# Fitting a nanobody to a fungal Tudor domain

A surface that mixes oily side chains with acidic ones poses an awkward chemical problem. A binder can gain by shielding the oily groups from water, but it pays for each polar group it buries without a partner. Here a nanobody faces that problem on the hypervirulence associated TUDOR domain-containing protein from Aspergillus.

The target sequence: MTESQIPDSIVREGGTRPYVTPYLDKPKFHVGDQVYVVGPDGNLEGVFLVASVLAPDSCTLSDEYGNPAKGGTAIKVESLVAA

The starting nanobody: EVQLLESGGGEVQPGGSLRLSCAASGFTVSSNIMSWYRQAPGKQREWVSTIFPRGKTFYAESVKGRFTISRDNAKNTLYLQMSSLRAEDTAVYYCAKIELGRGGSGRYTVGYAYWGQGTLVTVKP

In silico complex, binder last:
Amino acid sequence: MTESQIPDSIVREGGTRPYVTPYLDKPKFHVGDQVYVVGPDGNLEGVFLVASVLAPDSCTLSDEYGNPAKGGTAIKVESLVAA
Amino acid sequence: EVQLLESGGGEVQPGGSLRLSCAASGFTVSSNIMSWYRQAPGKQREWVSTIFPRGKTFYAESVKGRFTISRDNAKNTLYLQMSSLRAEDTAVYYCAKIELGRGGSGRYTVGYAYWGQGTLVTVKP
């Protein structure tokens, strides 16, 4: 059995269980986090705040006053980087 | 004084691999936003990849899965590992230090780039 890449807290020696373990699949960002959005051309937009976390991989953004950014649309966290 | 010196370019057959290097001085690579750009003859300079201080990386769609940006903090050097090279990858490749500056107003960051002189990658037809 091939061991998969596992975070430090769940690296195991031996065993036969599959490496689909109960990882904490926590959201990468939390409400209030400062982020940049990286565009497809490499340009940075920001700084924005995470306004809501819709899923571990998706959130909405705001300016610092709470006004929606990007029209309030859901943004994939793969496009975000912590400021 | 910021200085960037790219190296590692050359001729390669389609499907081949090259690793580009960017030796930096005047600043610490690991503490800065670092990018690779490229410019093919007769075309505008285009973004290739970026690595952020905390290690998150981003890639242009055209190179995703084939190129890997990395750095060696002990050598203060940025790398671009290129594989599965294609003719359209032929270009002069530039290392860039991206500085988020005070040129913008209020709540927006304006980015500036310091460039190296480039290294030529030629993928034979």

Nothing here is measured: every structure and every outcome is a computed prediction. Each mutant is built on the best design so far, called the template, and compared with it. CDRs are the nanobody's variable loops.

## Side chains along CDR2 and CDR3

What does F58Y+T109I do, with one swap in CDR2 and one in CDR3? The modelled interaction gets weaker. The binder gains a hydroxyl at 58 and loses one at 109, but neither the start nor the mutant docks in a reliable way, so contacts cannot assign blame.

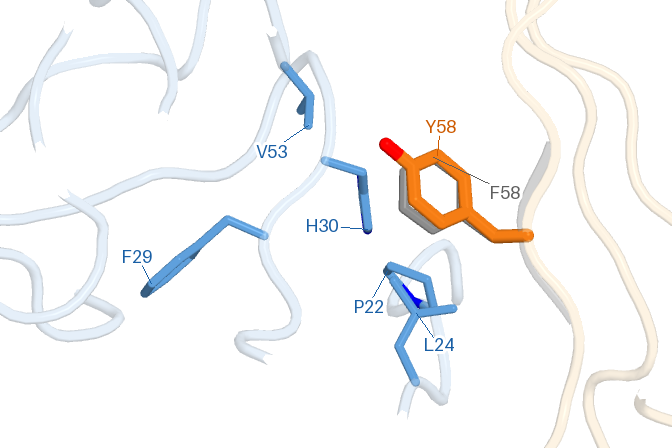
F58Y, with the old binder overlaid on the new pose, shows the old side chain in gray, the new in orange, and target Pro22, Leu24, Phe29, His30 and Val53 in blue. In every panel, a dashed line is a polar contact in that particular model; the text counts only contacts that most of the models share.

Does Y108H, a smaller ring in CDR3, make a difference? The modelled interaction stays about the same, and the start remains the template. The binder's His108 only grazes target Gly46, apparently too little to matter.

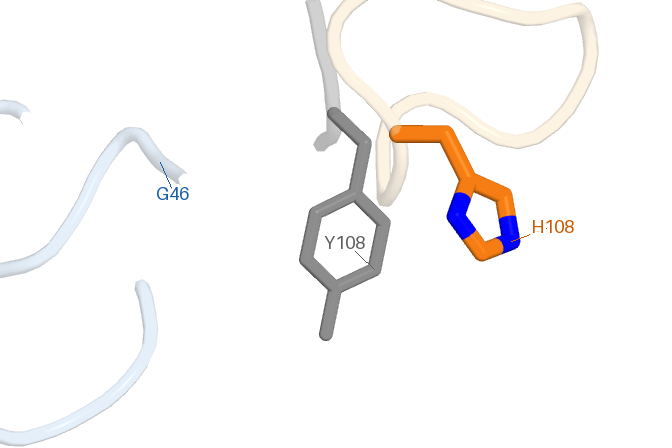
Y108H beside target Gly46.

What if Y108S removes that ring altogether? The modelled interaction is again essentially unchanged. Both designs are placed uncertainly, so this says little about what a tyrosine could do in a settled interface.

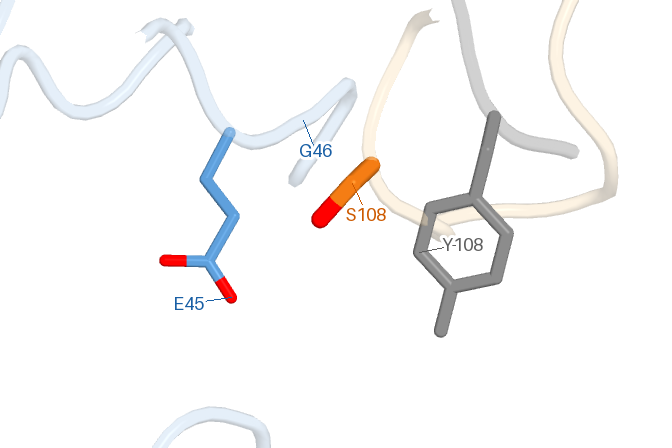
Y108S near target Glu45 and Gly46, with the old binder overlaid on the new pose.

How does CDR2 take F52Y? The modelled interaction weakens. Tyrosine adds a hydroxyl, which can be costly to bury, but without a dependable structure for either design the cause remains open.

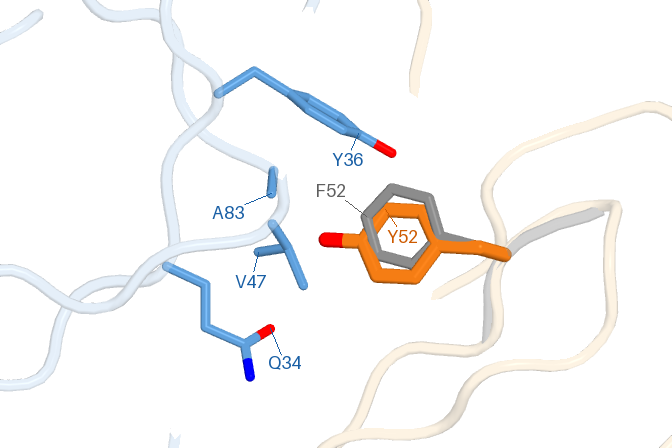
F52Y near target Gln34, Tyr36, Val47 and Ala83, with the old binder overlaid on the new pose.

What comes of T109S, which trims a methyl group from CDR3? The modelled interaction holds roughly level, and the swap is not kept. The binder's Ser109 retains a hydroxyl but makes only glancing contact with target Leu44.

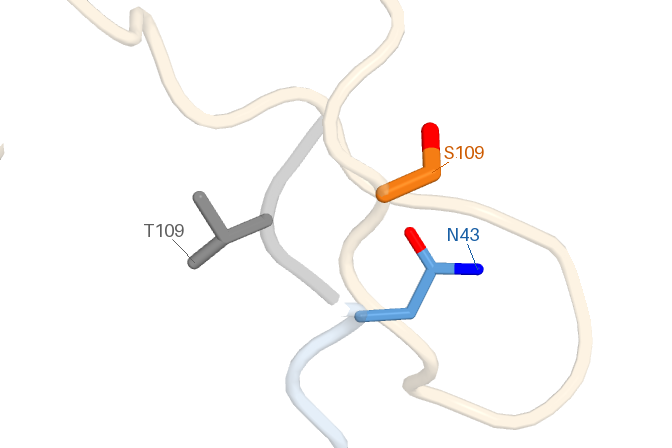
T109S near target Asn43, with the old binder overlaid on the new pose.

What happens when G104P puts a proline into CDR3? The modelled interaction gets stronger, and this mutant becomes the template. The binder now docks in a defined way, although its Pro104 has no lasting contact with the target. Glycine allows many backbone shapes and proline few, so the swap may steady the loop and help position other residues.

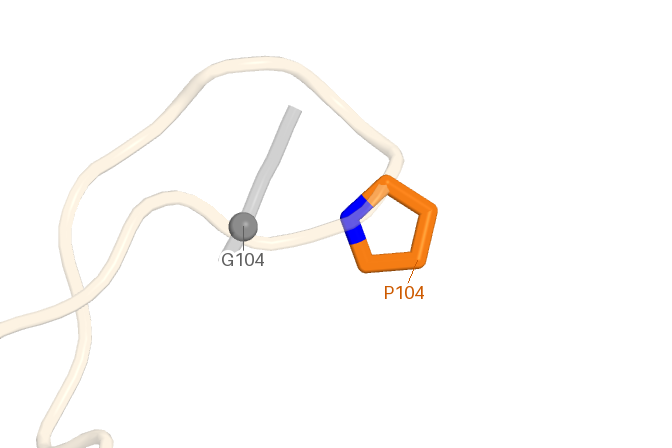
G104P, with the old binder overlaid on the new pose and no target residue near enough to draw.

## Around target Tyr36 and Val38

On this template, how does Y108L fare? It makes the modelled interaction weaker. The binder's Tyr108 rests against target Tyr36 and Val47, and its backbone hydrogen-bonds to the backbone of target Gly46. Leucine could make that bond too, yet the docking becomes uncertain. The ring may therefore matter once there is a defined fit to support, which the earlier swaps here lacked.

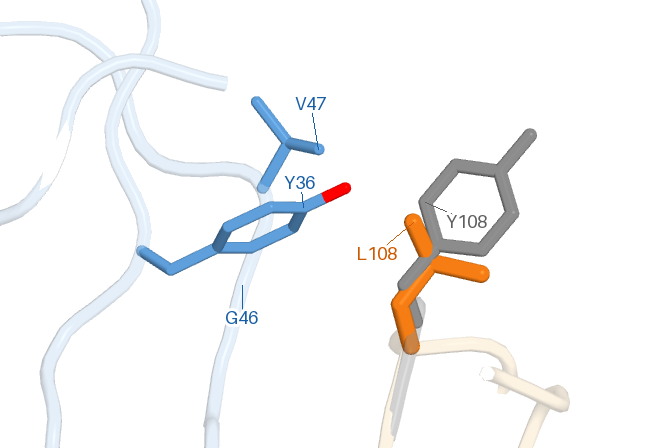
Y108L with target Tyr36, Gly46 and Val47.

What about F52I, exchanging a CDR2 ring for a branched chain? The modelled interaction becomes far weaker. The binder's Phe52 lies on a hydrophobic patch formed by target Val38, Leu44 and Val81, whereas the mutant has no reliable placement. Isoleucine is oily too, so the ring's shape and reach probably count.

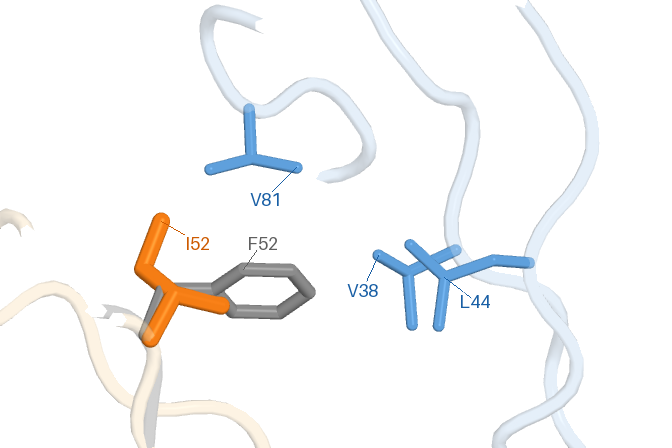
F52I overlaid on the template's pose, with target Val38, Leu44 and Val81.

## CDR3 and the target's loops

Does shortening a CDR3 side chain with V110A change anything? Yes, the modelled interaction weakens. The binder's Val110 only brushes target Asn43 and Leu44, but with alanine the docking loses definition. Even that light contact seems useful.

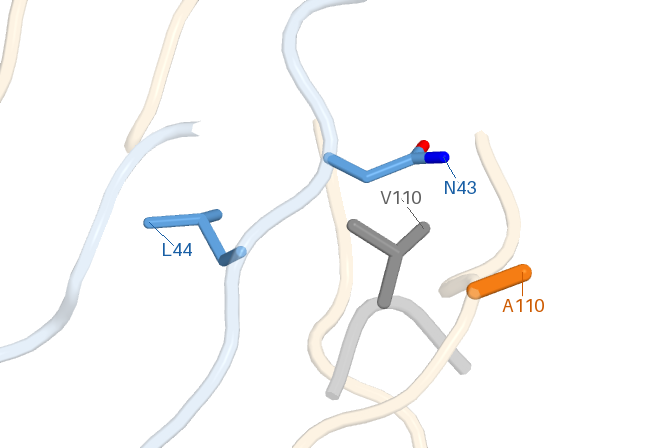
V110A beside target Asn43 and Leu44.

And V110G, which leaves no side chain? This also gives a weaker modelled interaction and an uncertain placement. Glycine has nothing to extend toward target Asn43 and Leu44, and it may loosen the loop as well.

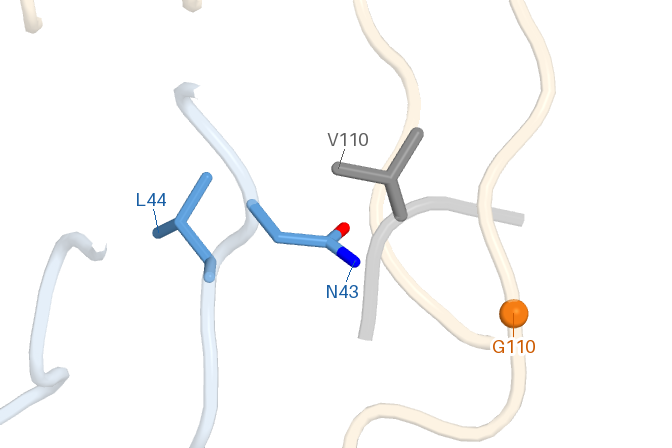
V110G overlaid on the template's pose, with target Asn43 and Leu44.

What does R102F do, trading a positive charge in CDR3 for a ring? The modelled interaction gets weaker, and the docking is no longer clear. The binder's Arg102 has no persistent target partner, so direct contacts do not explain the loss.

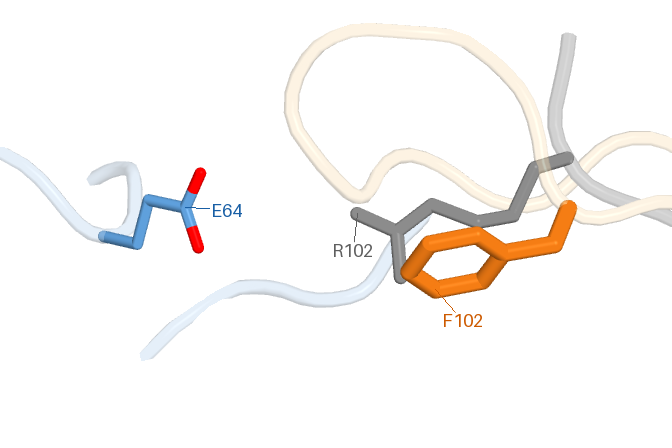
R102F near target Glu64.

Is the smaller swap R102A any different? No, the modelled interaction is again weaker than the template's, with no settled placement. Since bulky and small replacements both lose, arginine may contribute through loop shape or longer-range attraction to this acidic target, though neither is established.

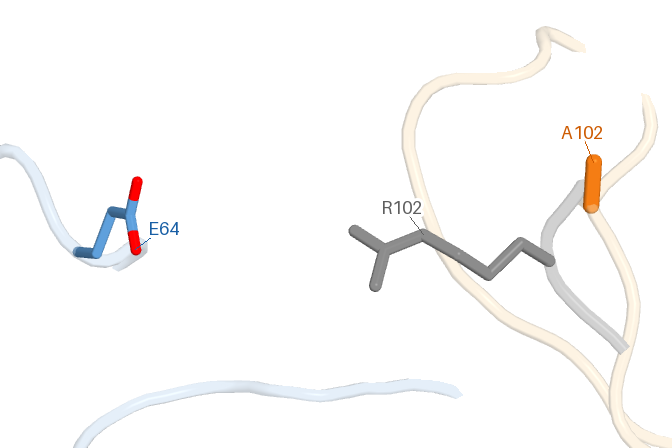
R102A near target Glu64.

How about V110I, which adds a single carbon? The modelled interaction gets far stronger, and the swap joins G104P in the template. Where valine only skimmed the surface, the binder's Ile110 sits snugly against target Leu44. Together with the alanine and glycine results, this suggests that the position needs enough hydrophobic reach to close a small gap.

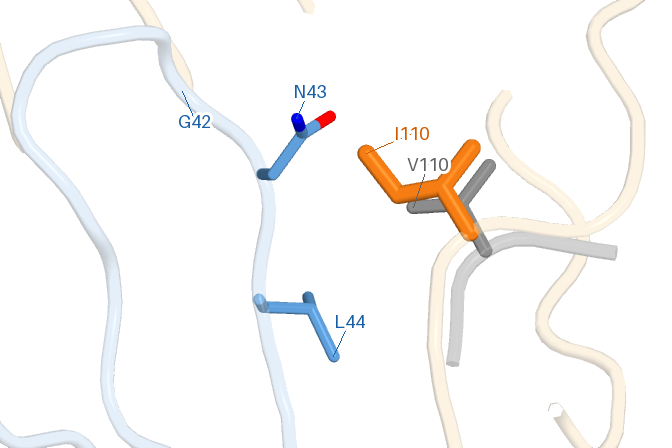
V110I with target Gly42, Asn43 and Leu44.

## The target's strands and C-terminal end

Does R54K, which preserves a positive charge in CDR2, shift anything? The modelled interaction barely moves, so the template keeps its arginine. The binder's Arg54 lightly touches target Ala82 and Ala83, while lysine finds no steady partner. Those touches appear dispensable.

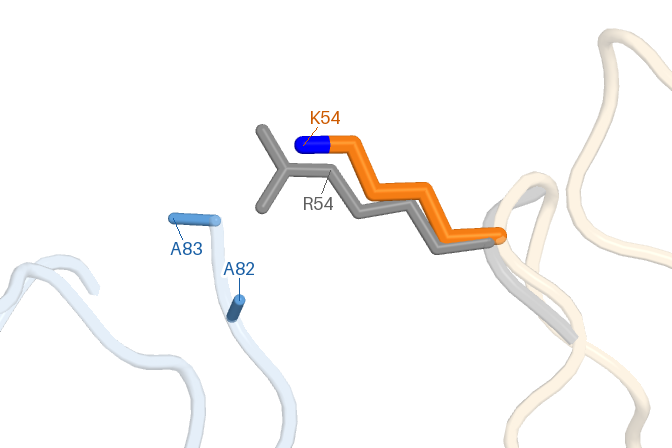
R54K near target Ala82 and Ala83.

What follows from F52V? A much weaker modelled interaction, with no dependable docking. Valine is shorter even than isoleucine and presumably cannot cover target Val38, Leu44 and Val81 as the binder's Phe52 does.

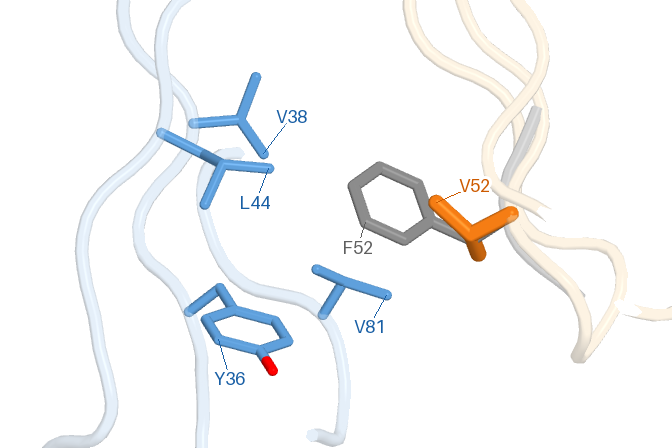
F52V overlaid on the template's pose, with target Tyr36, Val38, Leu44 and Val81.

How does CDR3 respond to L100V+T109I? The modelled interaction weakens sharply. The binder's Leu100 presses against target Tyr36 and Leu44, but valine reaches only Tyr36. The binder's Thr109 hydrogen-bonds to the backbone of target Leu44, whereas isoleucine, lacking a hydroxyl, merely grazes target Gly46. Nearby, the binder's Arg107 loses its packing against target Glu45, Gly46 and Phe48. The disturbance seems to spread along the loop, but neither swap can be singled out.

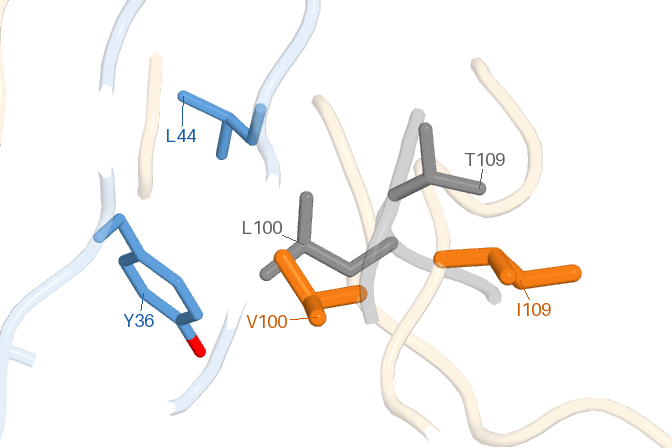
L100V+T109I with target Tyr36 and Leu44.

What if F52E brings a negative charge to CDR2? The modelled interaction is far weaker, and the placement becomes uncertain. The ring's contacts with target Val38, Leu44 and Val81 are probably hard to replace with a carboxylate, which would have to shed water against side chains that cannot hydrogen-bond to it.

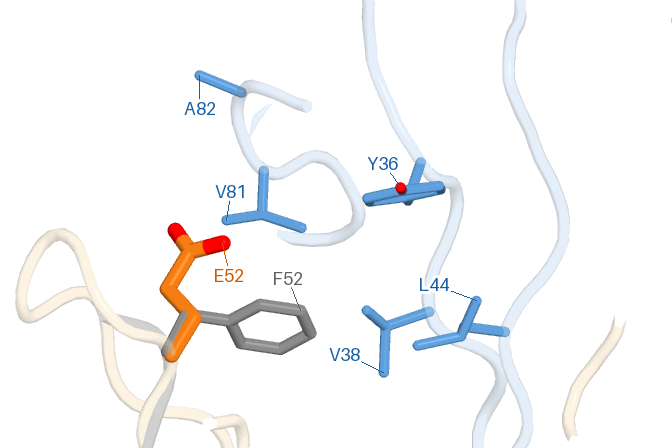
F52E overlaid on the template's pose, with target Tyr36, Val38, Leu44, Val81 and Ala82.

Where does F58L, at another CDR2 ring, leave things? It weakens the modelled interaction greatly. The binder's Phe58 lies against target Val38, Ser79 and Val81, sharing both valines with its neighbour Phe52. With leucine the docking is unreliable, suggesting that a broad, flat side chain suits this spot too.

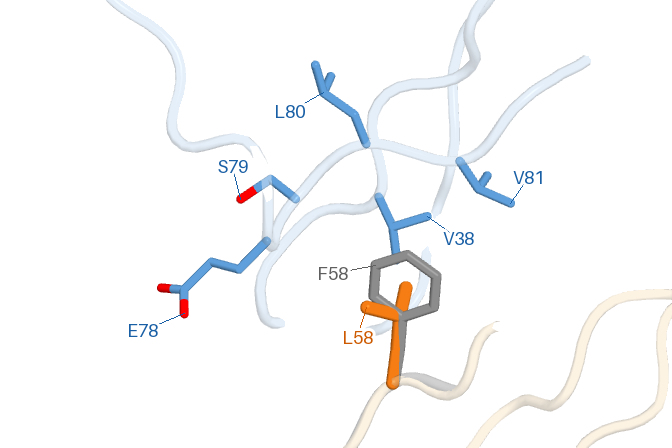
F58L overlaid on the template's pose, with target Val38, Glu78, Ser79, Leu80 and Val81.

What is the effect of R54G+Y112D, spanning CDR2 and CDR3? The modelled interaction grows stronger, and both swaps enter the template. The binder's Gly54 gives up arginine's faint contact with target Ala82 and Ala83, and position 112 has no steady target contact before or after. Elsewhere, the binder's Ile110 gains packing against target Asn43. A small adjustment of the loops could explain this, but the credit cannot be divided between the swaps.

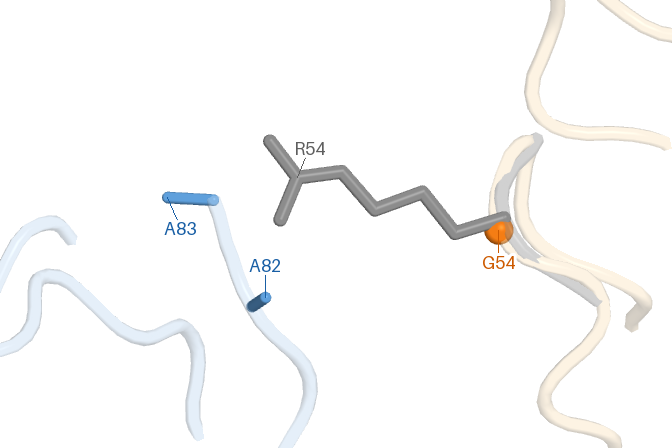
R54G near target Ala82 and Ala83.

## The interface as a whole

The best design carries R54G+G104P+V110I+Y112D. Its modelled interaction is far stronger than that of the start, and its interface is predicted with confidence.

Its sequence: EVQLLESGGGEVQPGGSLRLSCAASGFTVSSNIMSWYRQAPGKQREWVSTIFPGGKTFYAESVKGRFTISRDNAKNTLYLQMSSLRAEDTAVYYCAKIELGRGPSGRYTIGDAYWGQGTLVTVKP

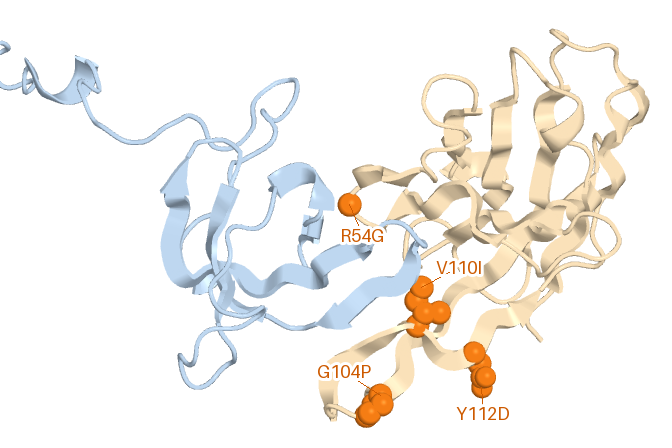
The final complex, with the target in pale blue, the binder in pale orange and side chains that differ from the start as orange spheres.

The predictions favor a binder that covers the target's hydrophobic Val38, Leu44 and Val81, using phenylalanines at 52 and 58. Two binder residues that were never swapped flank these rings. Framework Trp47 rests on the target loop from Pro40 to Gly42, and Lys56 hydrogen-bonds to the backbone of target Val77 and Leu80.

In CDR3, the predictions favor isoleucine at 110, against target Asn43 and Leu44, and proline at 104, probably for loop shape. The favored design also keeps Leu100 and Tyr108 against target Tyr36, while Tyr108 and Thr109 supply hydrogen bonds to the target's backbone. Its Arg107, also never swapped, forms a salt bridge with target Glu45. Glycine at 54 and aspartate at 112 are supported only as a pair.

The predictions argue against replacing either CDR2 phenylalanine with an aliphatic side chain, adding a hydroxyl or negative charge at 52, shrinking 110, putting leucine at 108, or combining L100V with T109I. They also favor keeping Arg102, even though it makes no steady contact with the target.